Q: How does an antibody grip a patch where charged and amide side chains surround a few hydrophobic ones, beside a loop that offers much of its binding surface as backbone? That is the problem posed by the carrier domain of psoA, a PKS-NRPS hybrid synthetase from Aspergillus fumigatus.

The target sequence is: TPTEARLRDVWKNVLGDIASSIPIRRSSDFFSVGGNSLILLALKAEIAQVFGVGLSVSELFQASTLELLAARLDGTS

The starting antibody Fv is: VH: QVQLVQSGAEVKKPGASVKVSCKASGYTFTHYNLNWMRQAPGQGLEWMGWINPNDGDTTYADKFQGRVTFTLDTSISTAYMELSRLRSDDTAVYYCARPNWKENGAALAYWGQGTLVTVSS VL: DVVMTQSPLSLPVTLGQPASISCRSSQSLLRSRGYTELHWYLQKPGQSPQLLIYLVSNRASGVPDRFSGSGSGTDFTLKISRVEAEDVGVYYCMQNVHLPHTFGQGTKLEIK

Computed backbone of the complex, before any changes:
């Protein structure tokens, strides 16, 4: 989806070189592709910049795959 | 439908504080960061910062760090901006605004009506 | 801070003629990946700013097609193909790629 495509760019930006050699798919889990608690804070900040959406850390842990997080972003009113 | 309604105009003396409210309606208050801007008379717009309504996390522009505080009352869908140790050059119209990401990306699509704060001796 | 420089700052235009406003940023607004968050706002006399153009070139809902935006990197332009009386006001470019977010100084468009 367009949201997944935009979010994939965000993941690549915050993961940097970690993501350069691995494709990021809809089912990819942020922590499985090299994310950690510190990079998660960067993800939170980048989502605020790109989407204007303020997510909590607990929301990011619960929606840890690309498709789940994109669905959460699609659910903003 | 989406509305941001701000509190009324204020007149303050130098050294005082002011607290401006921004009441949100027509959307789920916690879905978007709420941004604060100001505009001195005859001058341009200046971004002051934003607050994450889910957890109260704030970002302040460096110029305002130490003098501005953003707070929330989520029970009434209201954000507050408090500016302390006021100076005459804080005279401005203060605005709250939020984006509408699905339509306009992170661009500020909805603005409050503005609150004039006058600081004079 | 990223400085956004607009030119001209004052723009008197004859009704029906084209207008062009330049916005330059002191740093590139390209993200490593993603869209360029460069936006244009119009503040009509006595009103709050209203979103005009988002992401360089996309018109906000209800904005007439005589308005267009273009540019990349550090140089951006807003054009009005035929100025109408309702276009009077102050135009601002804004970036929200770098913190703090910053606006241009504004361009006051007037009918001469």

A: It has to match charges, cover nonpolar surface and pair with exposed peptide groups. The structures here are computed, and each binding change reflects a prediction model's score for the interface, not a measurement. HC and LC mark the antibody's heavy and light chains, and residues without either label belong to the target. Numbering is sequential along each chain.

Q: The first round puts glycine in place of HC Ala106, in CDR-H3. What happens?

A: Predicted affinity falls. The alanine only grazes target Gln49, Val50 and Gly52, and the glycine variant cannot be placed reliably, so contacts explain little. Glycine may make the loop more flexible. The parent sequence, meaning the best design so far, stays as it is.

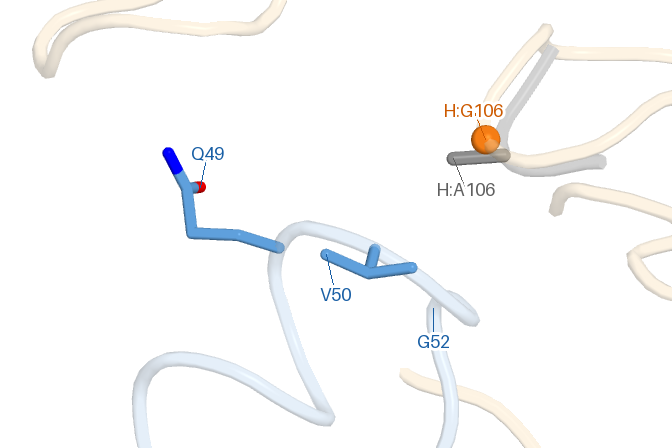
Glycine in place of HC Ala106, with the old side chain in gray, the new residue in orange, and target Gln49, Val50 and Gly52 in blue. The close-ups each come from a single predicted structure, whose polar contacts are dashed; a bond that most other predictions lack is treated as absent in the text.

Q: What about aspartate in place of HC Asn33, in CDR-H1, together with asparagine in place of LC Arg31, in CDR-L1?

A: The pair is far inferior by the score. In the parent sequence, HC Asn33 hydrogen-bonds to the backbone of target Gly52 and Gly54, while LC Arg31 forms a salt bridge with Glu46 despite lying near the positive Arg6. The variant has no dependable binding geometry. Losing the bridge or putting a carboxylate near backbone carbonyls could each be costly, but their effects cannot be separated.

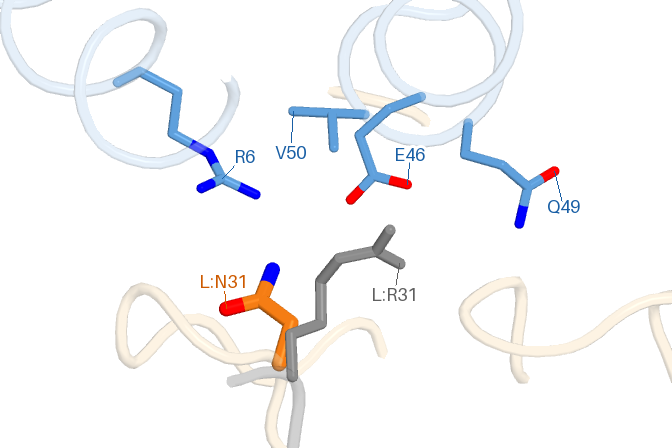
Asparagine in place of LC Arg31, overlaid on the parent's pose, with target Arg6, Glu46, Gln49 and Val50.

Q: And histidine in place of HC Asp55, in CDR-H2?

A: Predicted affinity is much lower. The aspartate forms a salt bridge with target Lys44, and a bulkier, mostly neutral histidine is unlikely to replace that attraction. This is an inference, since the variant's position on the target is uncertain.

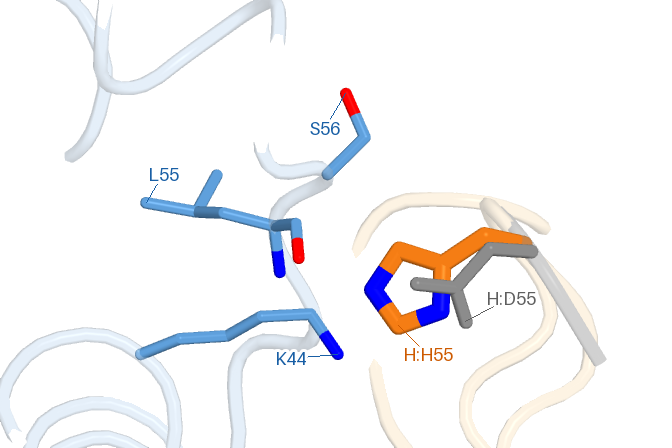
Histidine in place of HC Asp55, overlaid on the parent's pose, with target Lys44, Leu55 and Ser56.

Q: How does histidine fare in place of HC Tyr32, in CDR-H1?

A: The swap is computed to be unfavorable. Tyrosine rests against target Val53, and a smaller, more polar ring probably covers that hydrophobic side chain less well. No trustworthy structure shows what the histidine does instead.

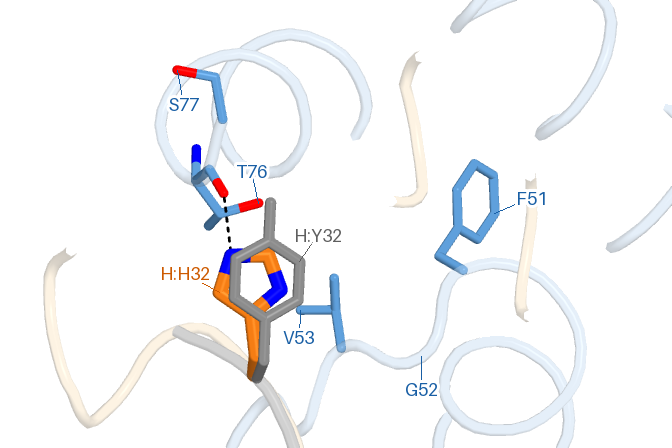
Histidine in place of HC Tyr32, with target Phe51, Gly52, Val53, Thr76 and Ser77.

Q: What does glycine do in place of HC Asp57, in CDR-H2?

A: Predicted affinity is lower. This aspartate also pairs with target Lys44, whereas glycine makes no lasting contact. HC Thr28 gains a hydrogen bond to Ser77 and HC Trp101 reaches Leu73, but these apparently do not make up for the missing charge.

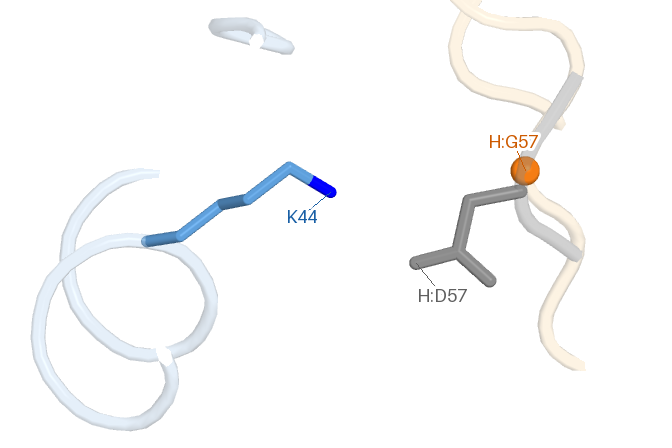
Glycine in place of HC Asp57, with target Lys44.

Q: In the same loop, what about leucine in place of HC Asn52?

A: It is inferior by the score. Both residues lie against target Gly54, but only asparagine's amide can hydrogen-bond to the backbone of Leu55. LC Leu99 also loses contact with Gln49. Although HC Thr28, HC Asn33 and HC Trp101 gain contacts, the position seems to need a polar group as well as the right size.

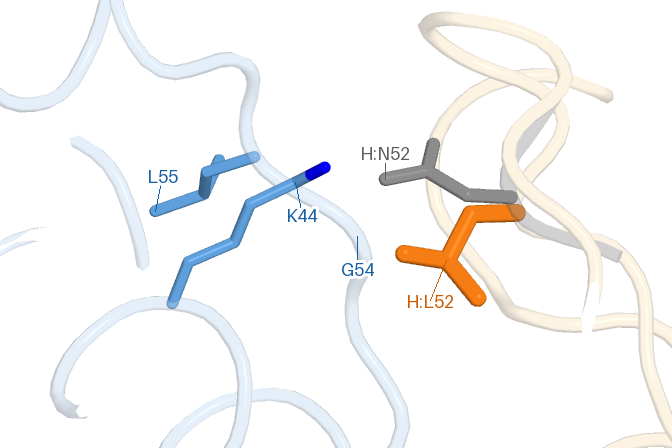
Leucine in place of HC Asn52, with target Lys44, Gly54 and Leu55.

Q: And methionine in place of HC Trp50, also in CDR-H2?

A: Predicted affinity falls. The broad indole covers Ala48 and Gln49 on a target helix, while methionine finds no steady contact and LC Leu99 slips off Gln49. HC Trp101 and HC Lys102 pick up contacts elsewhere, but a thin, flexible chain appears to be a poor substitute for a flat ring.

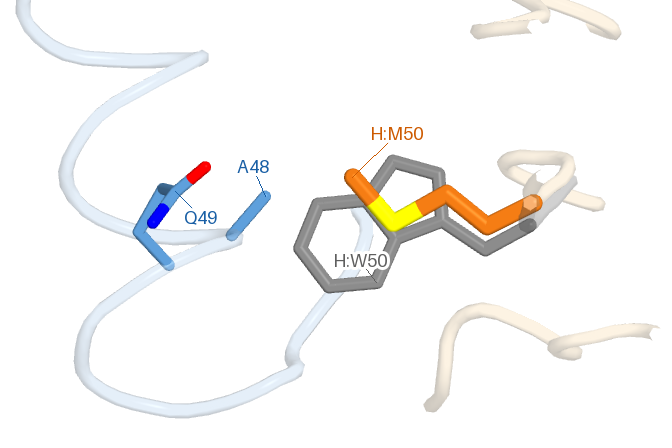
Methionine in place of HC Trp50, with target Ala48 and Gln49.

Q: The next round puts serine in place of both HC Asn54, in CDR-H2, and LC Tyr35, in CDR-L1. How does it compare?

A: Predicted affinity rises, and this becomes the parent sequence. HC Ser54 keeps the asparagine's hydrogen bonding to the backbone of target Gly54 and extends it to Ser56, so a short hydroxyl may fit this loop better. LC Ser35 gives up the tyrosine's contact with Arg6.

Other residues adjust. HC His31 gains a backbone-to-backbone bond with Gly54 as HC Asn33 loses its bond to that residue, and LC Arg31 trades its Glu46 salt bridge for packing against Gln49 and Val50. Neither swap can take the credit alone.

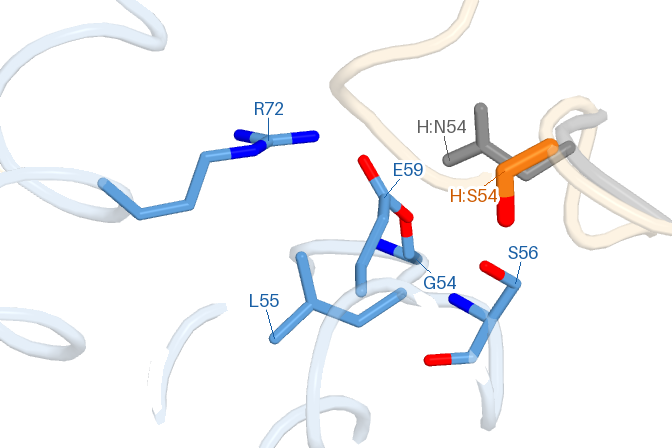
Serine in place of HC Asn54, with target Gly54, Leu55, Ser56, Glu59 and Arg72.

Q: What follows from tyrosine in place of LC Ser32, in CDR-L1?

A: The swap is computed to be favorable and is carried forward. Serine bonds to target Asn13 through both backbone and side chain, and tyrosine keeps only the backbone bond. The backbone of neighboring LC Arg33 gains a hydrogen bond to Arg6. The ring may help position the loop, but its own contacts do not explain the gain.

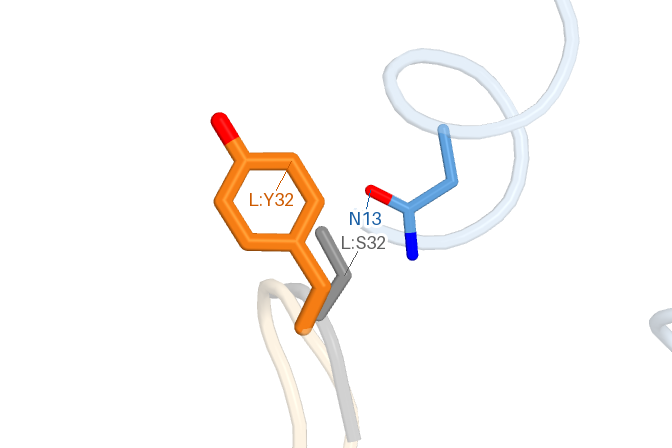
Tyrosine in place of LC Ser32, with target Asn13.

Q: And tyrosine in place of LC Val97, in CDR-L3?

A: Predicted affinity is higher, so the swap joins the parent sequence. Either residue bonds to target Gln49 through its backbone. The visible difference is at LC Arg31, which leaves Gln49 and regains its salt bridge with Glu46, suggesting an indirect benefit.

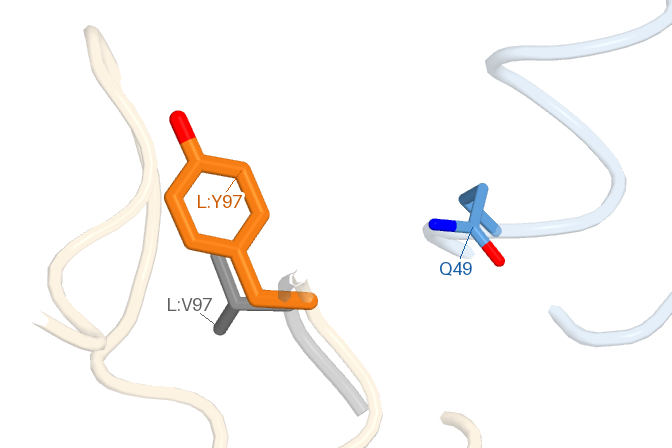
Tyrosine in place of LC Val97, with target Gln49.

Q: What about serine in place of HC Thr28, in CDR-H1, combined with leucine in place of HC Asn52?

A: This variant is inferior by the score and is not kept. HC residue 28 stays peripheral, brushing target Ser77 as threonine and Thr76 as serine. Leucine again sits against Gly54 without the bond to the Leu55 backbone, while HC His31 and HC Asn33 gain contacts. Its earlier result alone makes leucine the likelier cause, though the serine may contribute.

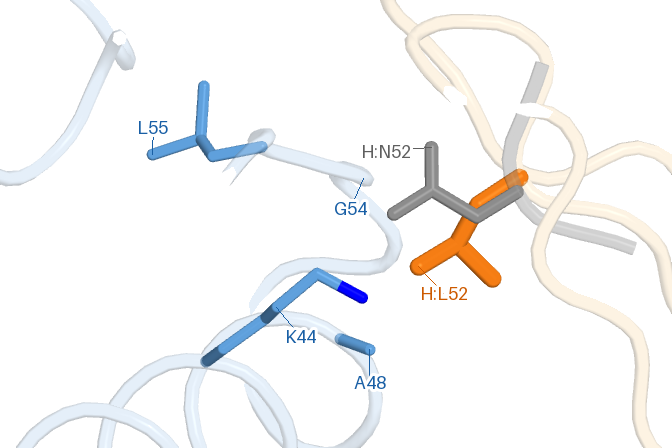
Leucine in place of HC Asn52, with target Lys44, Ala48, Gly54 and Leu55.

Q: How does glycine in place of HC Ala106 fare on the present parent sequence?

A: Predicted affinity is essentially unchanged, and alanine stays. Alanine skims target Gln49 through Gly52, glycine skims only Val50, and HC His31 gains contact with Val53. Since this swap is unfavorable in the starting design, any cost of added flexibility seems to depend on the surrounding sequence.

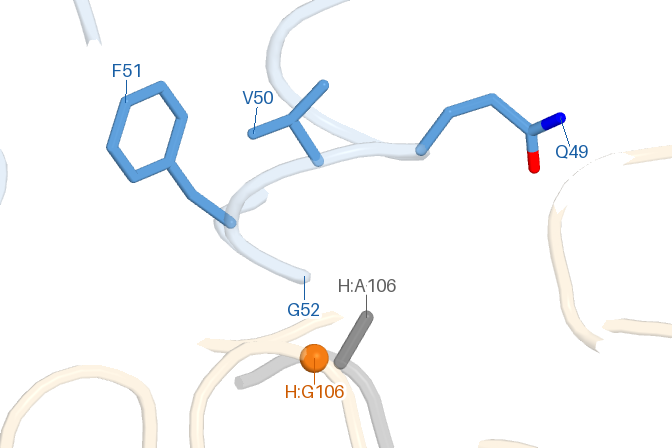
Glycine in place of HC Ala106, with target Gln49, Val50, Phe51 and Gly52.

Q: What happens with glycine in place of LC Arg31?

A: Predicted affinity falls sharply. Arginine pairs with target Glu46 and lies against Val50, and glycine does neither. LC Tyr32 and LC Arg33 lose their hydrogen bonds to Asn13 and make new contacts with Asp9, and LC Arg33 leaves Lys12. An earlier round improves despite losing the Glu46 bridge, so the arginine probably matters for packing and loop position as well as charge.

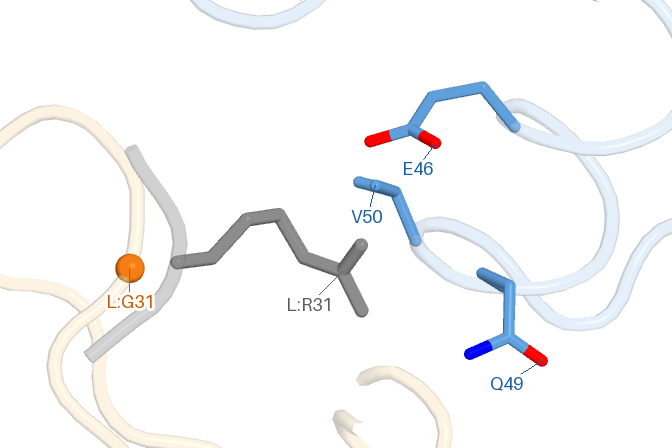
Glycine in place of LC Arg31, with target Glu46, Gln49 and Val50.

Q: And tyrosine in place of HC His31, in CDR-H1, with phenylalanine in place of HC Trp101, in CDR-H3?

A: Together they are computed to be strongly unfavorable. Tyrosine keeps the backbone bond to target Gly54 but exchanges histidine's contacts with Thr76 and Ser77 for Arg72 and Gly75. Phenylalanine still meets Phe51, Val53 and Leu73, but loses tryptophan's contact with Thr3 and its hydrogen bonds to Thr76 and the Leu73 backbone. The smaller ring's lack of an NH is a plausible cause, though neither swap appears alone.

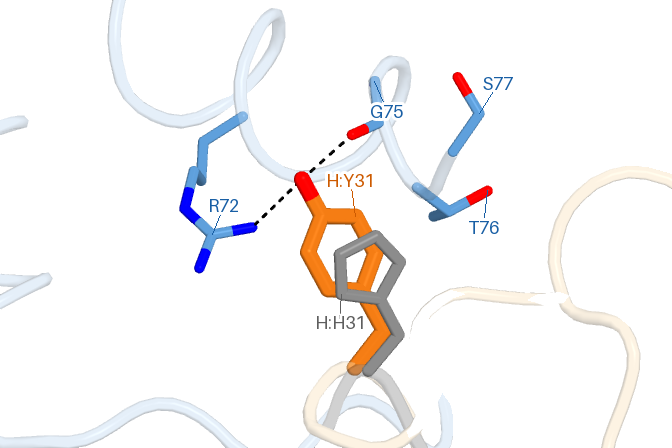
Tyrosine in place of HC His31, with target Arg72, Gly75, Thr76 and Ser77.

Q: What does glycine do in place of LC Tyr32?

A: Predicted affinity is far lower. The backbone bond to target Asn13 gives way to a glancing contact, and LC Arg33 loses its hold on Asn13 and sits near the like charge of Lys12. With tyrosine ahead of both serine and glycine, a reasonable inference is that a bulky residue keeps CDR-L1 in a useful shape.

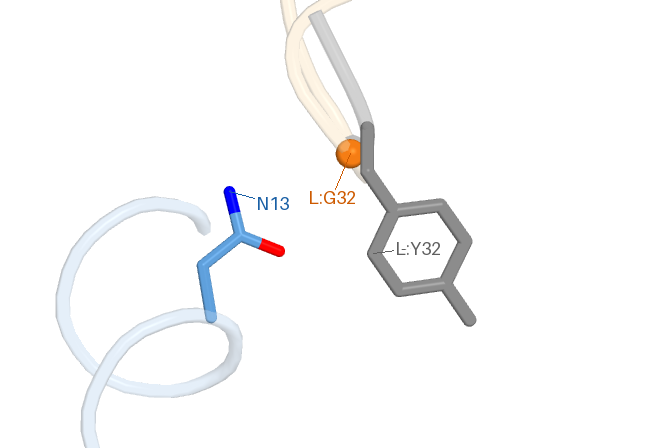
Glycine in place of LC Tyr32, with target Asn13.

Q: Which design is best overall?

A: It is the one carrying HC Ser54, LC Tyr32, LC Ser35 and LC Tyr97. Its predicted affinity is far higher than the starting design's, and its interface is modelled with moderate confidence.

Its sequence is: VH: QVQLVQSGAEVKKPGASVKVSCKASGYTFTHYNLNWMRQAPGQGLEWMGWINPSDGDTTYADKFQGRVTFTLDTSISTAYMELSRLRSDDTAVYYCARPNWKENGAALAYWGQGTLVTVSS VL: DVVMTQSPLSLPVTLGQPASISCRSSQSLLRYRGSTELHWYLQKPGQSPQLLIYLVSNRASGVPDRFSGSGSGTDFTLKISRVEAEDVGVYYCMQNYHLPHTFGQGTKLEIK

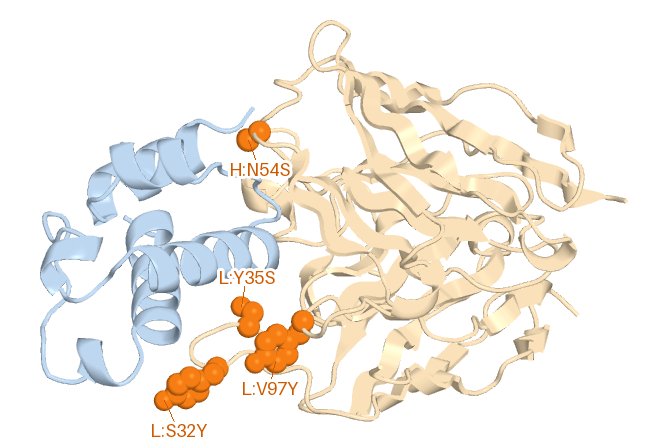
The whole final complex, with the target in pale blue, the antibody in pale orange, and side chains that differ from the start as orange spheres.

Q: What does this target want from a binder?

A: The predictions favor matched charges, with aspartates at HC 55 and HC 57 for target Lys44, and arginine at LC 31 for Glu46 and Val50. They favor large aromatics over the nonpolar surface: HC Trp50 at Ala48 and Gln49, HC Tyr32 at Val53, and probably HC Trp101 at Phe51, Val53 and Leu73. Along the exposed backbone from Gly52 to Leu55 they favor hydrogen-bond partners, most clearly HC Asn52, while the support for HC His31, HC Asn33 and HC Ser54 comes only from paired swaps. Tyrosines at LC 32 and LC 97, whose backbones bond to Asn13 and Gln49, seem to help by positioning their neighbors.

The predictions argue against removing those charges, shrinking those aromatics, putting a nonpolar side chain at HC 52, or placing glycine at LC 31 or LC 32.